Designing a minibinder against a bacterial TIGR04076 family protein

Target sequence: MQARITVIKKAFHQDIIVKYFPERLGQAGVCSVFEEDQTFVVDGPFPSKPDGFCDWAWTDIHKVVALTMMGANPTPGTQFSCCSDGLRPVTFRIQRIEE

Starting binder: SKDFPERMAEAMEEMTPEEAREMVFILEDYLSQLESLARAGDPDSADYLEEHRERADKLLEEKRRELFN

Modelled complex:
């Protein structure tokens, strides 16, 4: 069993930072760990974190990756998930790789 | 190709007992989420549960007996 994980969006909620954490404005930006369109392939059935994947993000999306590998989704072979960073979330597309 | 209950059964046979216990919790939480979406009127979730829920629940019940106590 394999899945492909693609970084499809890096967000930055500047409006929240301006309102609640203005002291971070000069230091703030999108996530620096991932690049847009960066791709990872993982092996199942219980996937391990691939090299270069953020630990935080892996913890957040691991269950969706495992579920996608099993076909535990109402739509064919694709799910979306994101890391739990409330200010700079990264969104991933997770696709089951067919045999 | 294989459907979800078949893939679930095969996958769990290849897992360690620790991994399989974690997958039981993940799958139960997922099925509960689909049920909530179906009750809210999502037709894809309702169709998916109608197709797979009975077989998936039976497999999870068997795995719970095997893996817990």
């Amino acid at each position: 069993m394999q899945a492909r994980i693609t970084v499809i969006k890096k967000a930055f909620h500047q409006d929240i930072i301006v309102k609640y954490f203005p002291e971070r404005l000069g230091q703030a930006g999108v996530c620096s760990v991932f690049e847009e369109d960066q791709t990872f392939v993982v092996d199942g059935p219980f996937p391990s974190k691939p090299d270069g994947f953020c630990d935080w993000a892996w913890t957040d999306i691991h269950k969706v990756v495992a579920l996608t590998m099993m076909g535990a989704n109402p739509t064919p072979g694709t799910q979306f998930s994101c890391c739990s960073d409330g200010l700079r979330p990264v969104t991933f597309r997770i696709q089951r790789i067919e045999e | 190709s294989k459907d979800f209950p078949e893939r679930m059964a095969e996958a769990m046979e290849e897992m360690t007992p620790e991994e399989a216990r974690e997958m039981v919790f993940i799958l139960e939480d997922y099925l509960s989420q689909l049920e909530s979406l179906a009750r809210a009127g999502d037709p894809d979730s309702a169709d998916y549960l109608e197709e797979h829920r009975e077989r998936a629940d039976k497999l999870l019940e068997e795995k719970r007996r095997e893996l817990f106590n």

All structures and binding effects described here are computed predictions, not measurements.

How does phenylalanine in place of Tyr48, in the binder's third helix, affect the bound state?

Result: It is predicted to be stabilised, and this mutant becomes the working design. Tyrosine hydrogen-bonds to the target's backbone at Gly71 and Asn73. Phenylalanine gives up those bonds but still rests against the target's Ala72, Asn73 and Pro74, suggesting that the ring matters more than the hydroxyl.

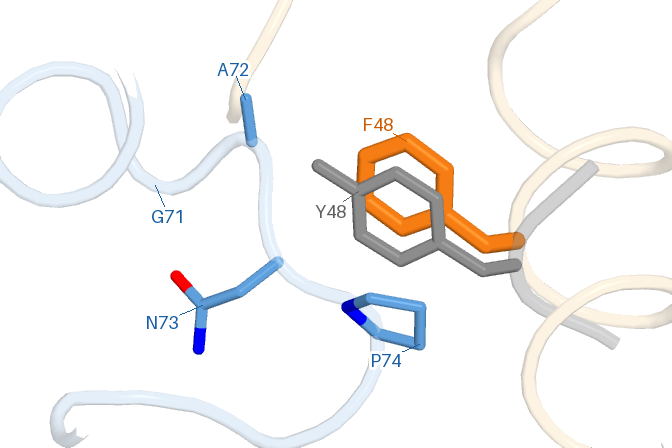
Phenylalanine in place of Tyr48 beside target residues Gly71 to Pro74, with the old side chain gray, the new one orange and the target's residues blue. These views use one predicted model apiece and draw its polar contacts as dashes; some don't hold up in repeat predictions, and the text doesn't count them.

Were the binder to carry leucine in place of Ala11 and tyrosine in place of Leu27, how would it fare?

Result: Likely worse than the working design. Leucine, in the first helix, touches the same target residues as alanine: Met1, Pro45 and Met70. Tyrosine, in the second, loses Leu27's steady contact with that Met70. Either substitution could be responsible.

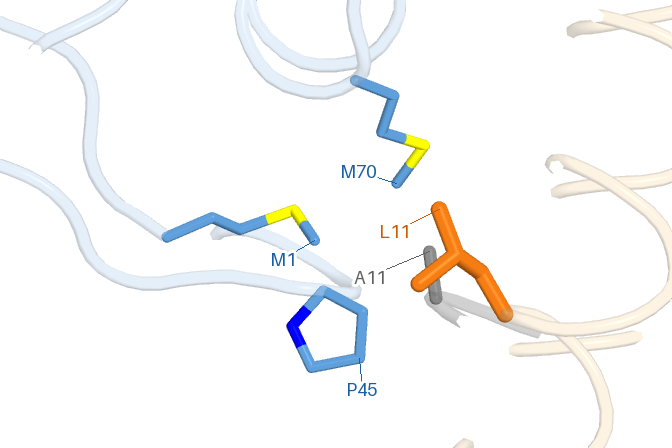
Leucine in place of Ala11, with the target's Met1, Pro45 and Met70.

Is the mutant with alanine in place of Glu19 going to bind worse?

Result: Yes, worse in the prediction. Both side chains lie against the target's Phe46 from the second helix, so the contacts leave the loss unexplained.

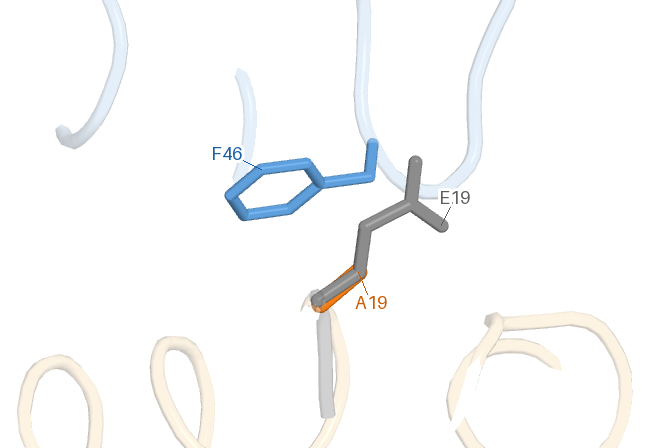
Alanine in place of Glu19, with the target's Phe46.

Would methionine in place of Ile26, together with alanine in place of Asp44, be worth keeping?

Result: No, predicted binding declines. Methionine, in the second helix, trades the target's Leu67 for its Phe46 and His62 while retaining Lys63. Binder position 44 only grazes the target either way. Losing hydrophobic contact with Leu67 is a plausible cause, though the pair is not separated.

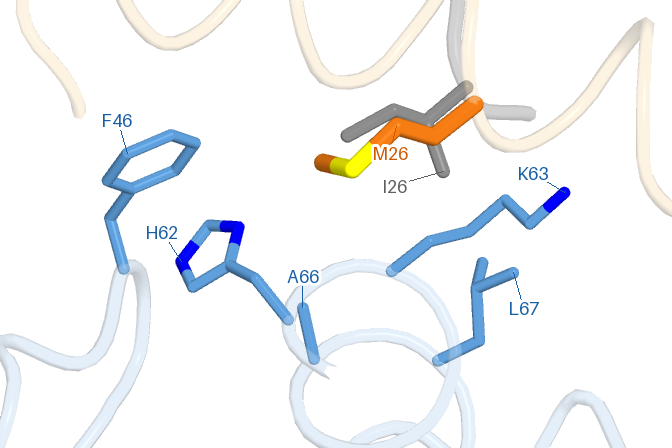
Methionine in place of Ile26, with the target's Phe46, His62, Lys63 and Leu67.

What is the likely effect of asparagine in place of Arg7 and phenylalanine in place of Met8?

Result: Likely a loss in binding. Arginine lies against the target's Met70, which the shorter asparagine hardly reaches. Phenylalanine adds contact with the target's Leu67 and Ala72, but its first-helix neighbours Phe4, Ala11 and Glu14 all lose contacts, so the helix may sit less well.

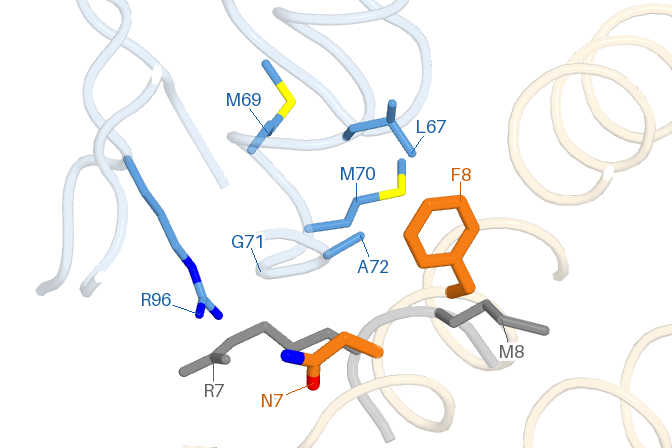
Asparagine in place of Arg7 and phenylalanine in place of Met8, with the target's Leu67, Met70, Ala72 and Arg96.

How do aspartate in place of Glu22 and glutamate in place of Leu34 affect the bound state?

Result: It is predicted to be essentially unaltered, so the working design stays. Aspartate still meets the target's Phe46, while glutamate only brushes the target's Pro74, which leucine lay against. Both second-helix positions appear tolerant.

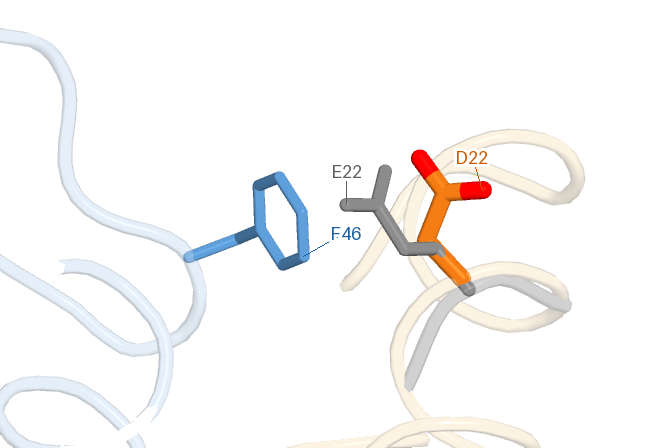
Aspartate in place of Glu22, with the target's Phe46.

Were the binder to carry histidine in place of Tyr30, how would it fare?

Result: Likely far better, and this mutant becomes the working design. From the second helix, histidine preserves tyrosine's contact with the target's Leu67 and Ala72, including the hydrogen bond to the Ala72 backbone, and adds a hydrogen bond to the target's Asn73. A smaller ring with nitrogens able to donate or accept hydrogen bonds seems well matched to this loop.

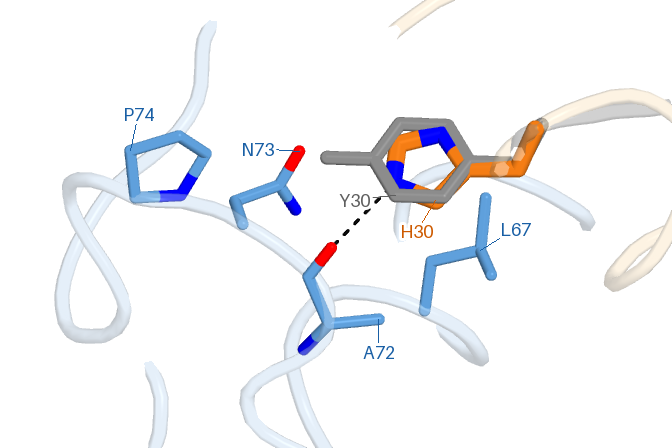
Histidine in place of Tyr30, with the target's Leu67, Ala72, Asn73 and Pro74.

Is the mutant with phenylalanine in place of Met12 and isoleucine in place of Ser45 going to bind worse?

Result: No, it is predicted to bind better, and both substitutions enter the working design. Isoleucine, in the third helix, settles against the target's Pro74, which serine scarcely reached. Binder position 12 has no steady target contact before or after. Covering the nonpolar proline ring may explain the gain, but neither substitution is tested alone.

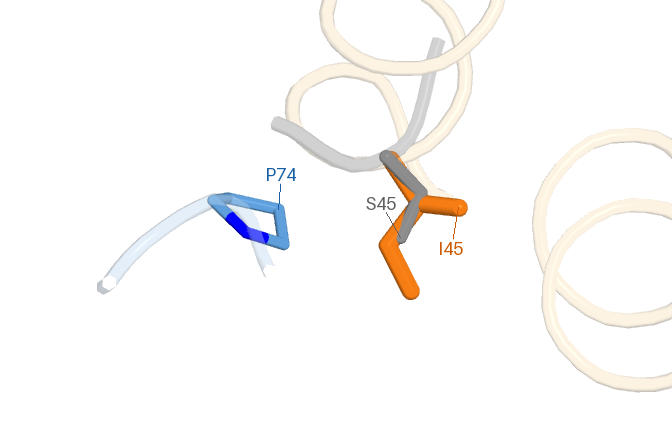
Isoleucine in place of Ser45, with the target's Pro74.

Would glutamate in place of Arg7, together with alanine in place of Ile26, be worth keeping?

Result: No, predicted binding declines sharply. In the working design, Arg7 forms a salt bridge with the target's Glu98, despite lying near the target's like-charged Arg96. Glutamate forfeits that bridge, alanine loses the target's Leu67, and the binder's His30 loses its bond to Asn73. Any of these could contribute.

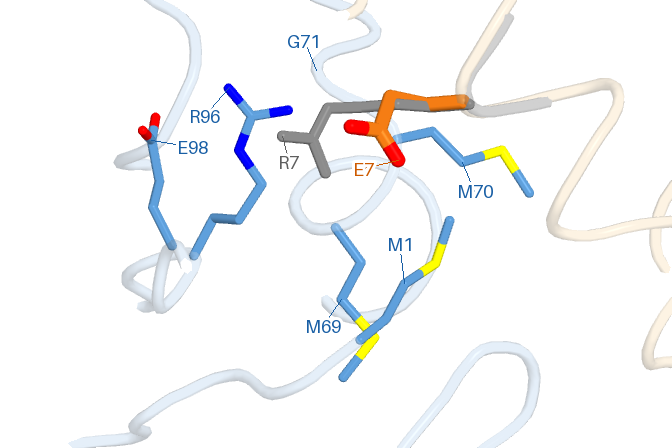
Glutamate in place of Arg7, with the target's Met1, Met70, Arg96 and Glu98.

What is the likely effect of lysine in place of Leu27?

Result: Likely a large loss in binding. Leucine nestles against the target's Leu67 and Met70, a greasy patch where a charge would be costly to bury. The mutant cannot be placed on the target with confidence, so its own contacts are unknown.

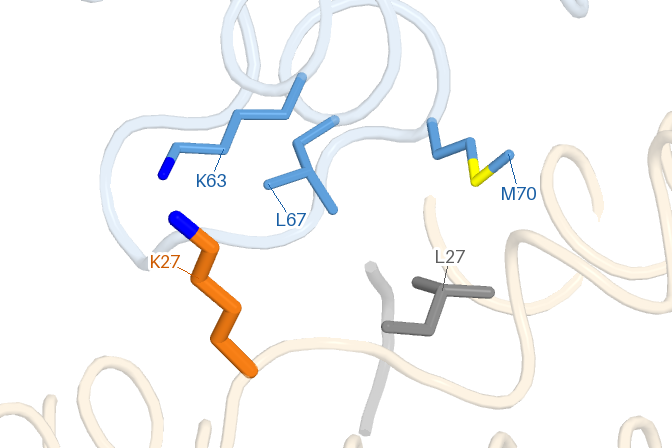
Lysine in place of Leu27, overlaid on the working design's pose, with the target's Lys63, Leu67 and Met70.

How do asparagine in place of Ala11 and leucine in place of Glu19 affect the bound state?

Result: It is predicted to be strongly destabilised. Asparagine keeps the target's Met1 and Pro45 and adds its Met70, while leucine remains on its Phe46. The binder's Leu27 slips off the target's Leu67. A polar amide may suit those nonpolar neighbours poorly, but either substitution could be to blame.

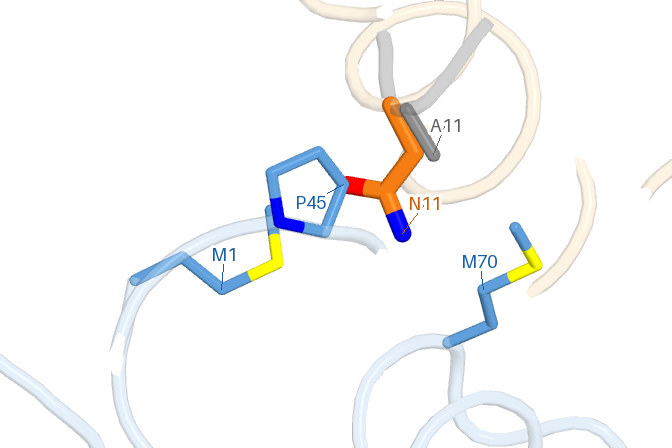
Asparagine in place of Ala11, with the target's Met1, Pro45 and Met70.

Were the binder to carry asparagine in place of Phe48, how would it fare?

Result: Likely far worse than the working design. Asparagine retains the target's Pro74 but loses its Ala72 and Asn73, and the binder's His30 no longer bonds to Asn73. The phenyl ring may both cover this loop and hold it in position for the histidine.

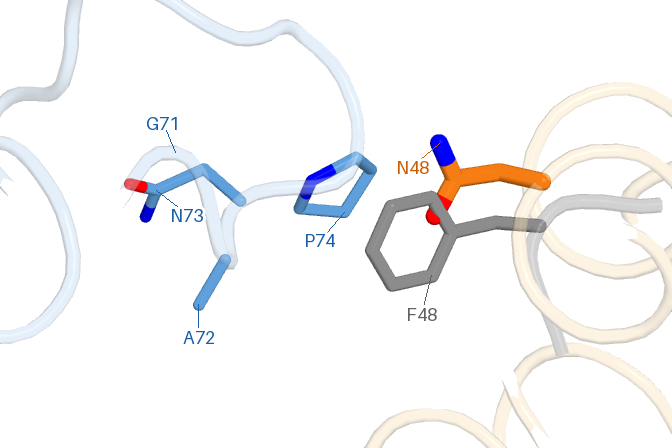
Asparagine in place of Phe48, with target residues Gly71 to Pro74.

Is the mutant with glutamine in place of Asp44 going to bind worse?

Result: No, about equally in the prediction, and aspartate stays. Both touch the target's Pro74 from the third helix, so the negative charge appears dispensable.

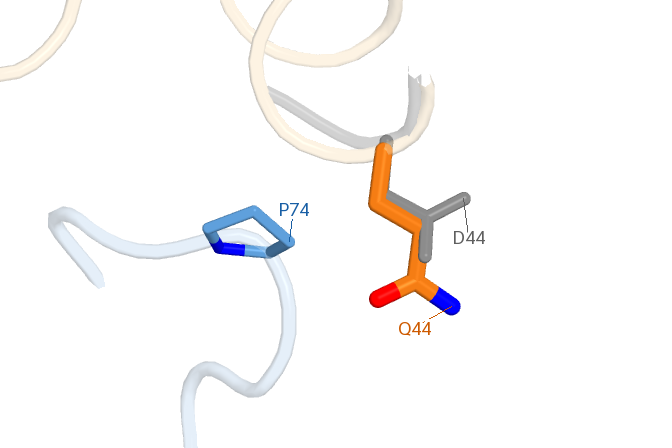
Glutamine in place of Asp44, with the target's Pro74.

Would leucine in place of Ile45, together with valine in place of Phe48, be worth keeping?

Result: No, predicted binding falls steeply. Leucine maintains contact with the target's Pro74, but valine only skims that proline and misses Ala72 and Asn73. The binder's Arg7 also loses its salt bridge. Valine is probably too short, although its effect is not isolated.

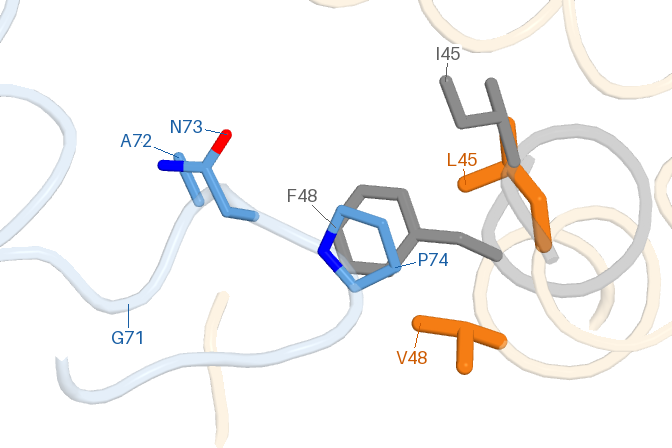
Valine in place of Phe48 and leucine in place of Ile45, with target residues Gly71 to Pro74.

What is the likely effect of phenylalanine in place of Asp44 and leucine in place of Phe48?

Result: Likely a large loss in binding. The new phenylalanine touches the target's Pro74 as aspartate did, while leucine reaches only the target's Asn73. With the usual caution about paired substitutions, this suggests that binder position 48 needs a broad ring as well as hydrophobicity.

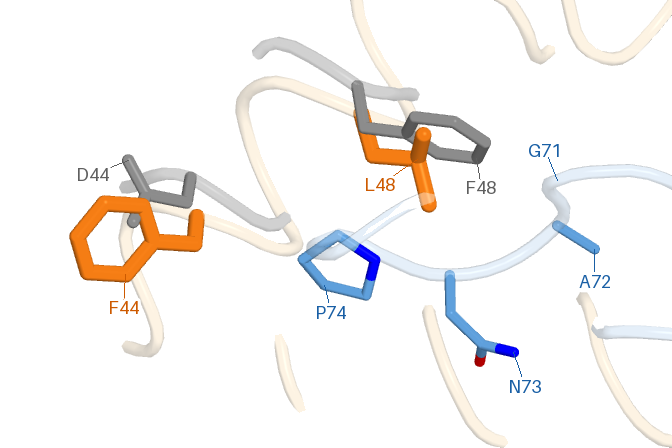
Leucine in place of Phe48 and phenylalanine in place of Asp44, with target residues Gly71 to Pro74.

How does tryptophan in place of Ala11 affect the bound state?

Result: It is predicted to be destabilised. Tryptophan adds the target's Met69 and Met70 to alanine's contacts, but the binder's Arg7 no longer rests on Arg96, nor its Leu27 on Leu67. Every larger residue tried here appears in a mutant predicted to bind worse, which suggests that space is tight.

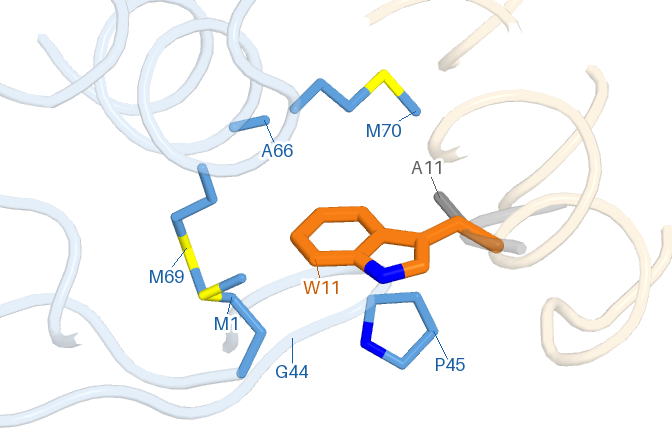
Tryptophan in place of Ala11, with the target's Met1, Pro45, Met69 and Met70.

Were the binder to carry phenylalanine in place of Ile26, how would it fare?

Result: Likely worse than the working design. Like methionine, phenylalanine touches the target's Phe46, His62 and Lys63 but leaves its Leu67. Alanine loses Leu67 too, so isoleucine's compact, branched shape probably serves to reach it.

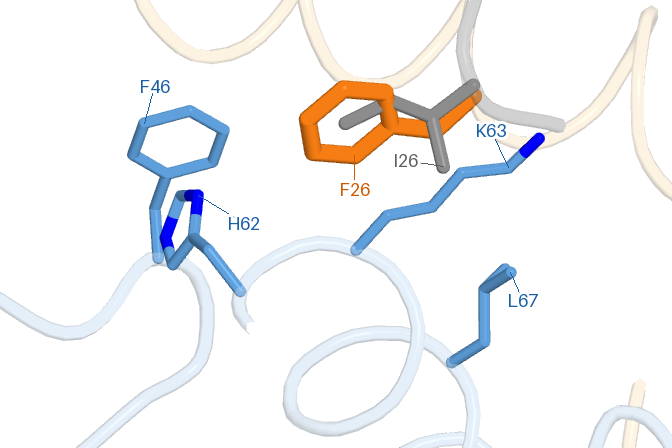
Phenylalanine in place of Ile26, with the target's Phe46, His62, Lys63 and Leu67.

Is the mutant with lysine in place of Glu22 going to bind worse?

Result: No, it is expected to bind about equally, and glutamate stays. Lysine lies against the target's Phe46 just as glutamate and aspartate do, so the sign of the charge seems unimportant here.

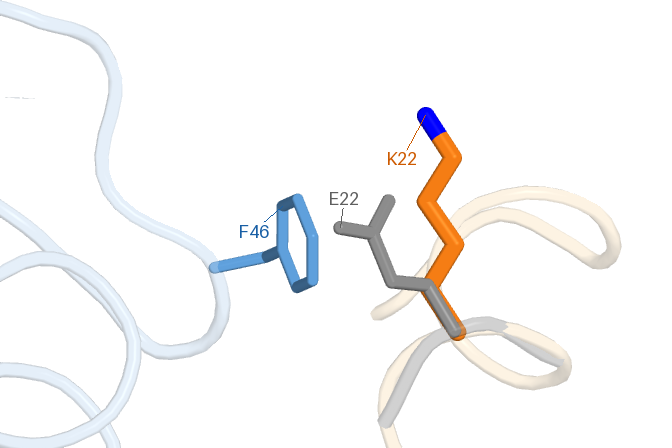
Lysine in place of Glu22, with the target's Phe46.

The best design overall carries phenylalanine in place of Met12, histidine in place of Tyr30, isoleucine in place of Ser45 and phenylalanine in place of Tyr48. It is predicted to bind far better than the starting binder, with a confidently modelled interface.

Final binder: SKDFPERMAEAFEEMTPEEAREMVFILEDHLSQLESLARAGDPDIADFLEEHRERADKLLEEKRRELFN

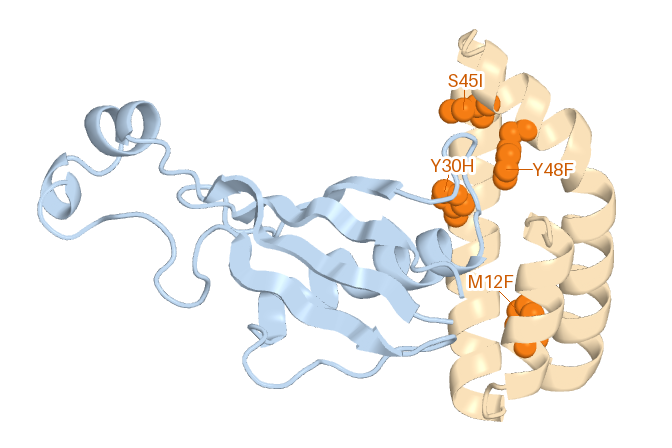
The final complex, with the target pale blue, the binder pale orange and the side chains that differ from the start as orange spheres.

Against the target's loop from Ala72 to Pro74, the predictions favor a binder with a phenyl ring at position 48, a hydrogen-bonding histidine at 30 and, less certainly, isoleucine at 45. Against the target's Leu67 and Met70, they favor compact hydrophobic side chains, the binder's Ile26 and Leu27. They also support keeping the binder's Ala11 small, retaining Glu19 and, on the evidence of paired substitutions, retaining Arg7 near the target's Glu98. Binder positions 22 and 44 accept the polar alternatives tried. The predictions weigh against a charge at binder position 27, bulk at 11 or 26, and removal of the aromatic ring at 48.